Scientist: Our target is the HTH-type transcriptional regulator SarZ: MSSQHPHLTDQLCFAIYNSNRLLNQFYKKSLSPFGLTYTQYLVLLALWEKNGQSLQALGQKLNLASNTLTPLLRRLEDKGLLMRLRPEKDQRQLIVQLTDRGEKLQEEVEKVLNSCLSEVTFFSADKLRDMIKDQQDLAKALKEQN

The starting design is a 63-residue minibinder: SKEMIRLFKEFQLAINETFLVILQAQLEAAEKEYGKGSEEAKALRREIRETKEFIEMLKAVLN

Computed backbone of the complex, before any changes:
Amino acid sequence: MSSQHPHLTDQLCFAIYNSNRLLNQFYKKSLSPFGLTYTQYLVLLALWEKNGQSLQALGQKLNLASNTLTPLLRRLEDKGLLMRLRPEKDQRQLIVQLTDRGEKLQEEVEKVLNSCLSEVTFFSADKLRDMIKDQQDLAKALKEQN
Amino acid sequence: SKEMIRLFKEFQLAINETFLVILQAQLEAAEKEYGKGSEEAKALRREIRETKEFIEMLKAVLN
């Protein structure tokens, strides 16, 4: 069995895998006070932008199938953050509406996210924009190799 | 700040776009080495599907 120096590509793949894992862990920790996964947070972001959407409209906006979106909504409903309502005129339609607590949660979440970011990041906005650009360039380069 | 929160979402998107490319290359290699019906290939297809869904959600909330 030959032990080779890691190829640059292998080191890069490991670094990307690790960065993704650590970033997911950061969001999990940051959202923990609210009992939210990052995916649940993204659903709330869509509802904070436009409340009172049908399940179908919300799924279309988020590009999620109903069987993926429904468990996410159930968990948020169980937390008291939204309700799923059937209009009297069409009992087969589900309207997703934030509760008062769900509406007010946006400010609380944003405060905690800002606090967490300020504690763990040493990056300016300009540096972060550079990192985003470099990452996008890397993705493009890798796509061209496939 | 709201700017920093948005930039971190953009960074998350960029990382996942690159991660998706890596997963697709790993799937191709796994299919060649272990076969398309292998447990290795199935696990990678599931992860690719989940990553694609996450990417589309991030794009939706950033637009």

Where do they meet?

Colleague: The binder's first helix runs along a largely hydrophobic surface that includes target Ile16, Leu23, Leu117, Leu128 and Ile132, with polar Asn20 and Gln135 alongside. Its second helix covers target Tyr38, Leu42, Leu62 and Leu64. All the structures and binding effects we discuss come from computation, not measurement. Each design is compared with the template, meaning the best one so far.

Scientist: Quick sanity check on A14P/E56R: gain, loss, or wash?

Colleague: A predicted loss. Pro14 keeps alanine's contact with target Gln135, adds a backbone hydrogen bond to it and reaches Gln136. Arg56 meets target Asn63, as the glutamate does. However, binder Thr18 shifts away from target Leu138 and Ala139. Proline may strain the first helix, but the two mutations aren't separated.

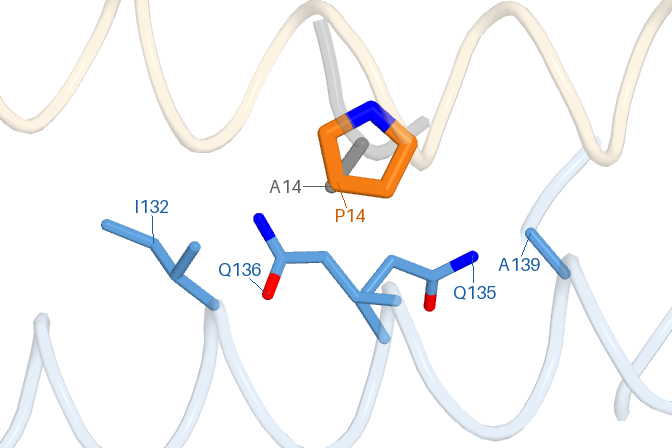
A14P beside target Ile132, Gln135, Gln136 and Ala139, with the old side chain gray, the new one orange and target residues blue. In every panel, a dashed line is a polar contact in that particular model; some don't hold up in repeat predictions, and the text doesn't count them.

Scientist: Tell me whether the Q26F variant gains or loses affinity.

Colleague: Neither; predicted affinity is about the same. At binder position 26, in the first helix, neither glutamine nor phenylalanine makes a lasting target contact, so the ring apparently has little to work with.

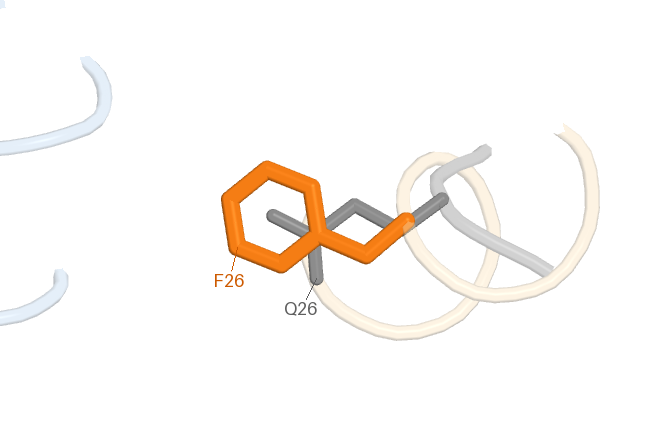
Q26F, with no target residue close enough to draw.

Scientist: If we introduced E10A/L58M, should we expect the binder to improve?

Colleague: No, expect no meaningful change. Binder position 10 only grazes target Ile132, whether it is glutamate or alanine. In the second helix, Met58 takes over leucine's contacts with target Tyr38 and Leu42, one hydrophobic side chain standing in for another.

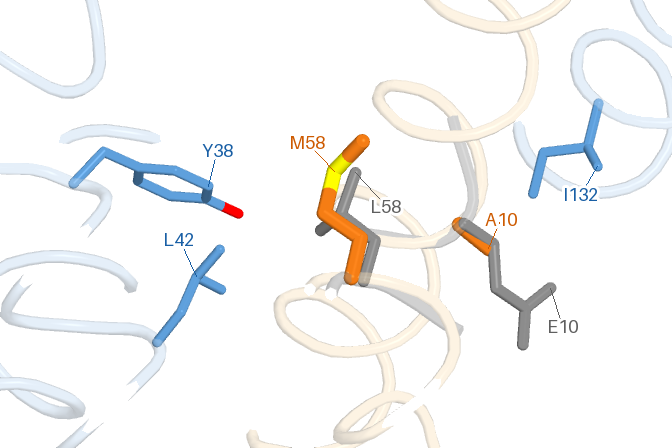
L58M and E10A with target Tyr38, Leu42 and Ile132.

Scientist: Rate M57L as positive, negative, or null for affinity.

Colleague: Null, the predictions say. Binder Met57 nestles among target Thr39, Leu42, Leu62 and Leu64. The shorter leucine lets go of Leu64 but holds the rest, which seems to suffice on this greasy patch.

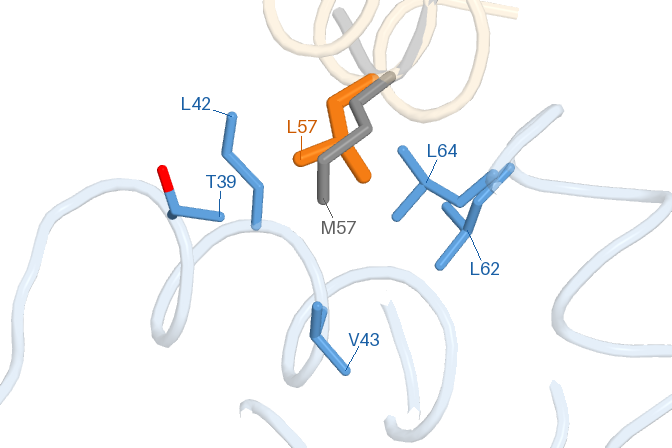
M57L among target Thr39, Leu42, Val43, Leu62 and Leu64.

Scientist: What's the binding verdict on F8V?

Colleague: Indifferent: no real change is predicted. Binder Phe8 lies against target Leu117 and Leu128, with a backbone hydrogen bond to Tyr27. Valine keeps Leu117, trades that bond for packing and loses Leu128. Binder Met4 picks up target Phe123 and Leu128, perhaps compensating.

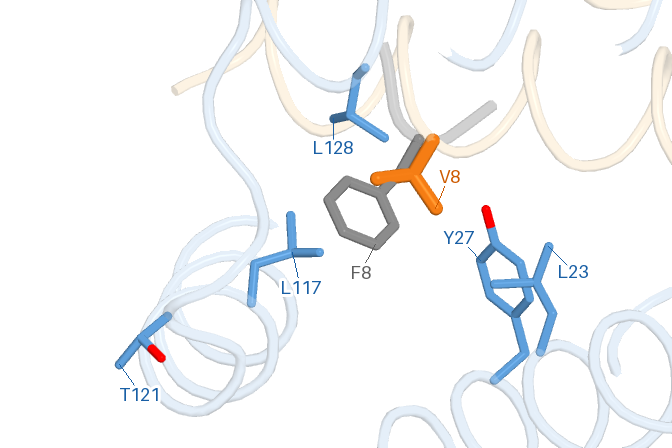
F8V near target Leu23, Tyr27, Leu117 and Leu128.

Scientist: And K9R/F19W: gain, loss, or wash?

Colleague: A predicted gain, so this becomes the template. Arg9 keeps lysine's contact with target Leu45 and adds a hydrogen bond to Tyr41. Further along the helix, Phe19 touches target Tyr17 and Asn20, whereas Trp19 lies against Ile16 and Tyr17. The added bond or the broader ring's more hydrophobic setting could each be responsible.

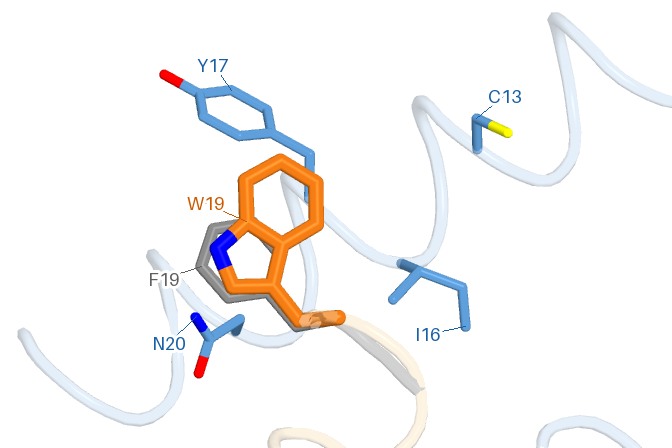
F19W beside target Cys13, Ile16, Tyr17 and Asn20.

Scientist: Does the F11P/I15V variant gain or lose affinity?

Colleague: It is predicted to lose a great deal. In the template, binder Phe11 fits among target Leu23, Leu128, Met131 and Ile132, and binder Ile15 meets target Asn20, Leu23 and Gln135. The variant can't be placed reliably, so its contacts are unknown. Shrinking both side chains and putting proline inside the helix plausibly undermines the core of the interface, though I can't divide the blame.

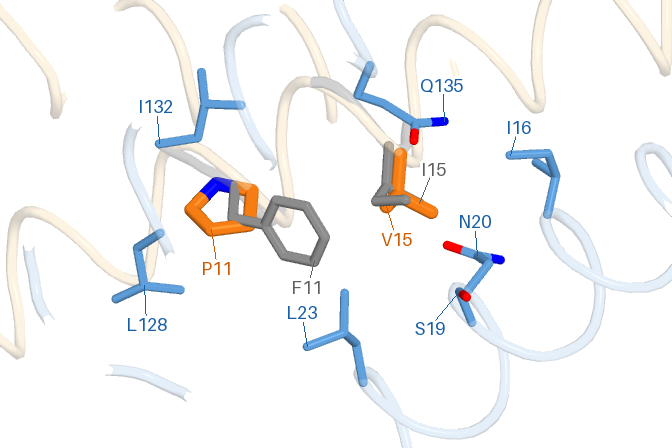
I15V and F11P with target Asn20, Leu23, Leu128, Ile132 and Gln135.

Scientist: Should we expect I22M/E53D to improve the binder?

Colleague: No, expect about the same binding. Met22 retains isoleucine's contacts with target Cys13 and Ile16 and extends to Leu12 and Leu142. Asp53 gives up glutamate's faint brush with target Leu64 and Thr68. Meanwhile binder Phe11 and Ile15 lose target Leu23, which may offset the longer reach.

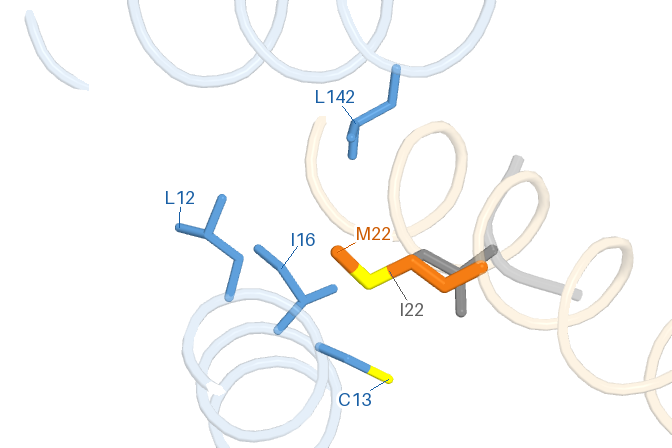
I22M near target Leu12, Cys13, Ile16 and Leu142.

Scientist: How would you rate Q12H: positive, negative, or null?

Colleague: Positive, by prediction, and it joins the template. Binder Gln12 rests against target Leu23, Tyr27 and Tyr38 and hydrogen-bonds to Asn24 and Tyr38. Histidine keeps all that, fits against Asn24 and adds a hydrogen bond to Asn20. A flat ring with polar nitrogens seems well matched to this mix of aromatic and amide neighbors, and here the mutation acts alone.

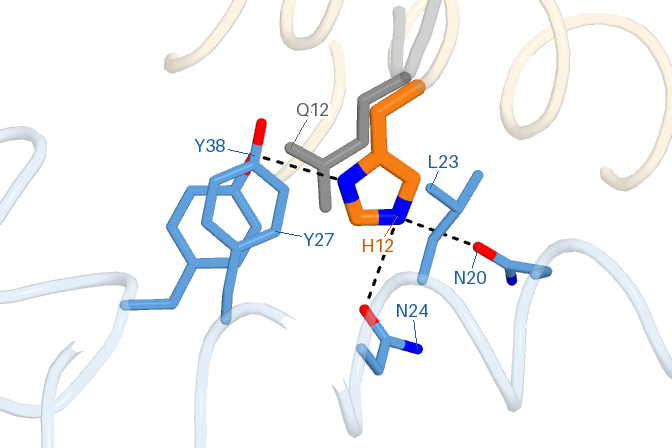
Q12H among target Asn20, Leu23, Asn24, Tyr27 and Tyr38.

Scientist: What's the verdict on K2N/V21I?

Colleague: Indifferent: computed binding hardly moves. Binder Lys2 leans on target Glu110, while asparagine only skims Glu110 and Asn114. Ile21 adds target Ala139 to valine's contacts with Leu142 and Lys143, but binder Thr18 loses target Leu138 and binder Met4 loses target Leu128.

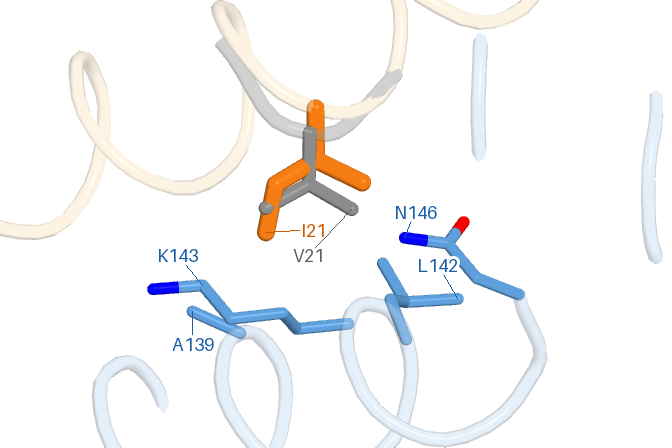
V21I beside target Ala139, Leu142, Lys143 and Asn146.

Scientist: Quick check on A14G: gain, loss, or wash?

Colleague: A predicted wash. Binder Ala14 touches target Gln135, and glycine replaces that contact with a backbone hydrogen bond to the same residue. The methyl group looks dispensable, even though glycine generally makes helices less stable.

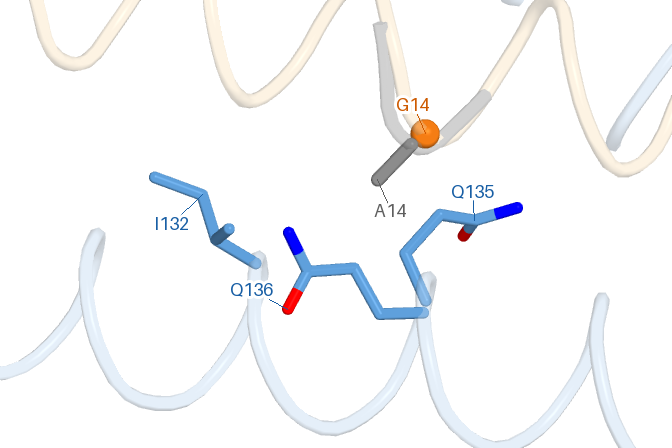
A14G near target Ile132, Gln135 and Gln136.

Scientist: Tell me whether K2N alone gains or loses affinity.

Colleague: Neither, in the predictions. Asn2 again loosens lysine's contact with target Glu110 and just brushes Asn114. The positive charge at this end of the binder seems to matter little, and the earlier pair probably hides no large opposing effects.

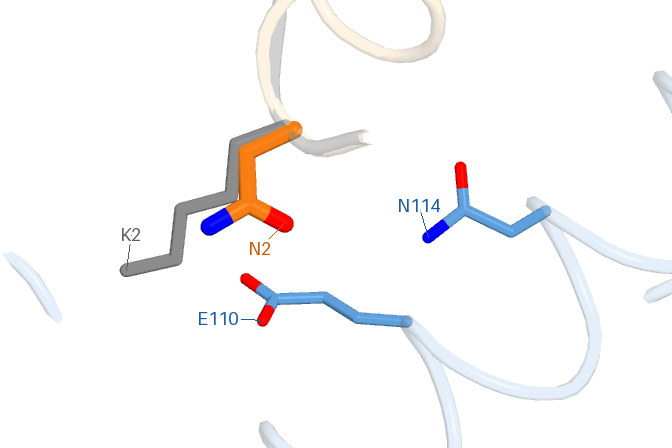
K2N beside target Glu110 and Asn114.

Scientist: If we introduced R9L/T18V, should we expect an improvement?

Colleague: Yes, improvement is expected, and both mutations enter the template. Leu9 abandons arginine's hydrogen bond to target Tyr41 and its contact with Leu45, settling against Tyr27 and Tyr38. Val18 loses threonine's hydrogen bond to target Gln135, but keeps Ile16 and Leu138 and now packs against Gln135 and Ala139. Binder Phe8 also gains target Phe123 and Leu128, while binder His12 loses its bond to target Asn24 and its contact with Tyr27. Hydrophobic fit apparently outweighs the lost bonds, though neither mutation can take sole credit.

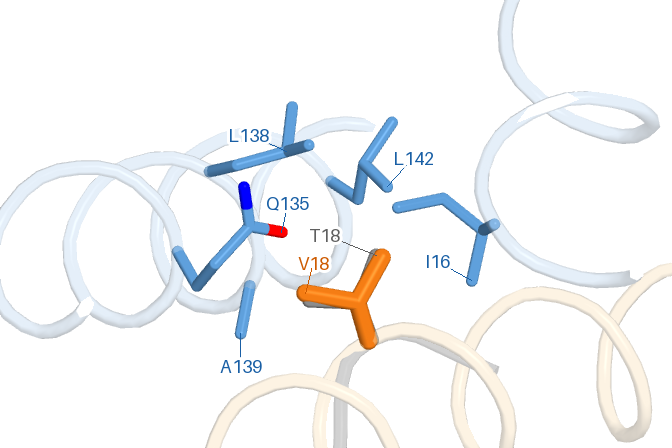
T18V among target Ile16, Gln135, Leu138, Ala139 and Leu142.

Scientist: Rate I5Q for affinity.

Colleague: Null, most likely, going by the model. Binder Ile5 contacts target Glu110, Leu113 and Asn114. Glutamine keeps Leu113, reaches Leu117 and hydrogen-bonds to the Glu110 backbone. That may balance binder Phe8 losing target Phe123 and Leu128.

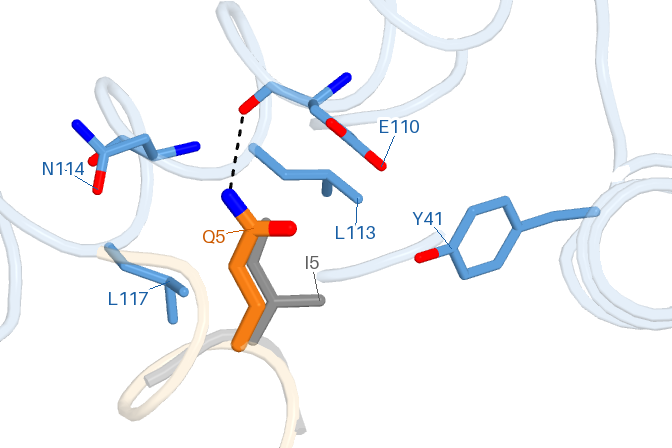
I5Q near target Glu110, Leu113, Asn114 and Leu117.

Scientist: What's the binding verdict on M57L in this template?

Colleague: Indifferent again, as modelled. Leucine now keeps methionine's contacts with target Leu42, Leu62 and Leu64 and drops Thr39. Either hydrophobic side chain seems able to cover this patch.

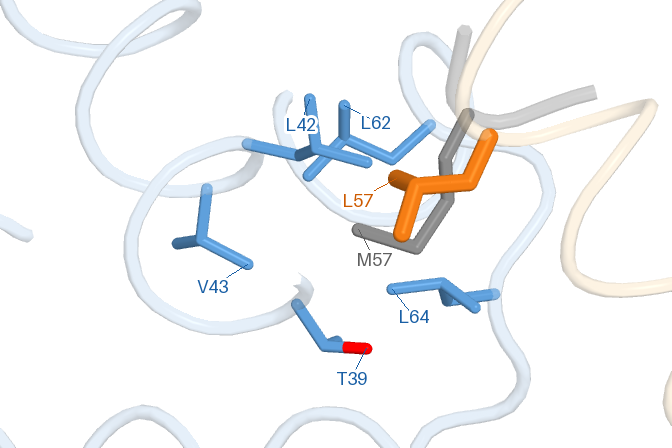
M57L with target Thr39, Leu42, Leu62 and Leu64.

Scientist: Is Q26F/E33R a gain, a loss, or a wash?

Colleague: A computed wash. This time Phe26 reaches target Cys13, where glutamine has no stable contact. Binder position 33 stays clear of the target with either charge. Binder Met4 and Phe8 both lose target Leu128, possibly cancelling any benefit from the ring.

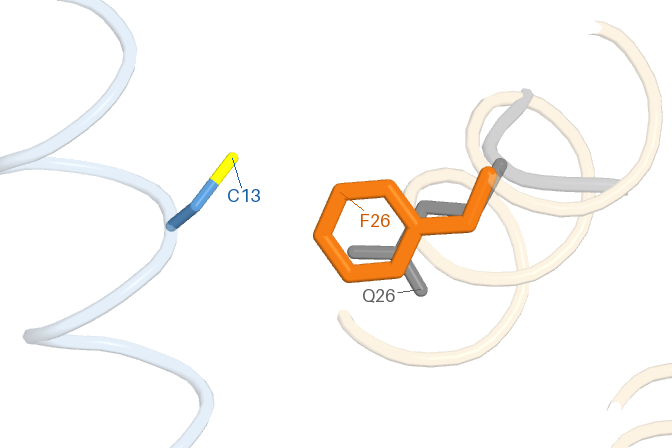
Q26F beside target Cys13.

Scientist: Does the L9F/E56S variant gain or lose affinity?

Colleague: It loses predicted affinity. Phe9 keeps leucine's contacts with target Tyr27 and Tyr38 and adds Tyr41, Leu42 and Leu45. Ser56 stays against target Asn63, like the glutamate, and adds a hydrogen bond to it. Those gains don't explain the decline. Binder Lys2 and Ile5 do lose target Glu110, and binder Phe8 loses target Phe123, so the ring may nudge the helix, but the serine could also be the cause.

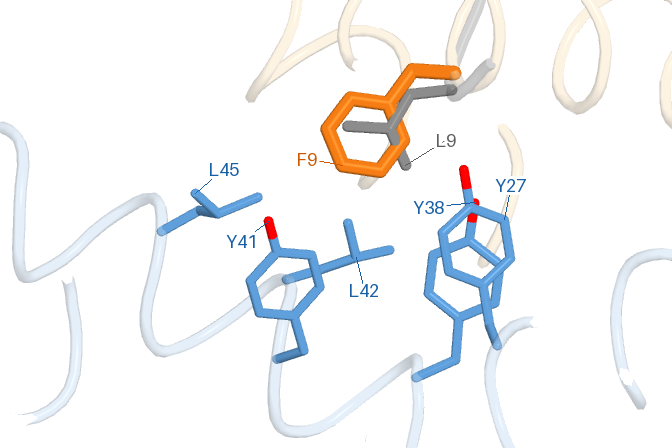
L9F among target Tyr27, Tyr38, Tyr41, Leu42 and Leu45.

Scientist: So which design comes out best overall?

Colleague: The one carrying K9L/Q12H/T18V/F19W relative to the start. It is predicted to bind far better than the starting design, with a confidently modelled interface.

Its sequence is: SKEMIRLFLEFHLAINEVWLVILQAQLEAAEKEYGKGSEEAKALRREIRETKEFIEMLKAVLN

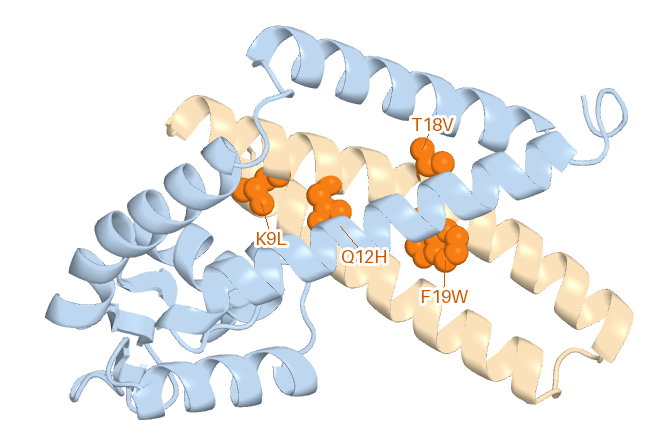
The whole final complex, with the target pale blue, the binder pale orange and side chains that differ from the start as orange spheres.

Scientist: What does this target want from a binder?

Colleague: The predictions favor an unbroken first helix with a hydrophobic face. Binder Phe11 and Ile15 form its center, around target Leu23, with Met4, Leu7 and Phe8 extending it over target Leu128. At binder position 12 they favor histidine, which can both pack and hydrogen-bond between target Asn20 and Tyr38. That is the only gain traced to a single mutation. The best design also has leucine at 9 against the target's tyrosines, valine at 18 by target Leu138 and tryptophan at 19 over target Ile16 and Tyr17, each introduced as half of a pair.

On the second helix, binder positions 54, 57, 58 and 61 present hydrophobic side chains around target Leu42, with leucine or methionine acceptable at 57 and apparently at 58. The changes tried at binder positions 2, 5, 10, 26 and 33 make little predicted difference.

The predictions argue against proline in the first helix and against shrinking positions 11 and 15 together. Be cautious, too, with phenylalanine at 9 and with replacing binder Glu56, though all these warnings come from paired mutations. Extra contacts alone are a poor guide, since several designs add them with no predicted benefit.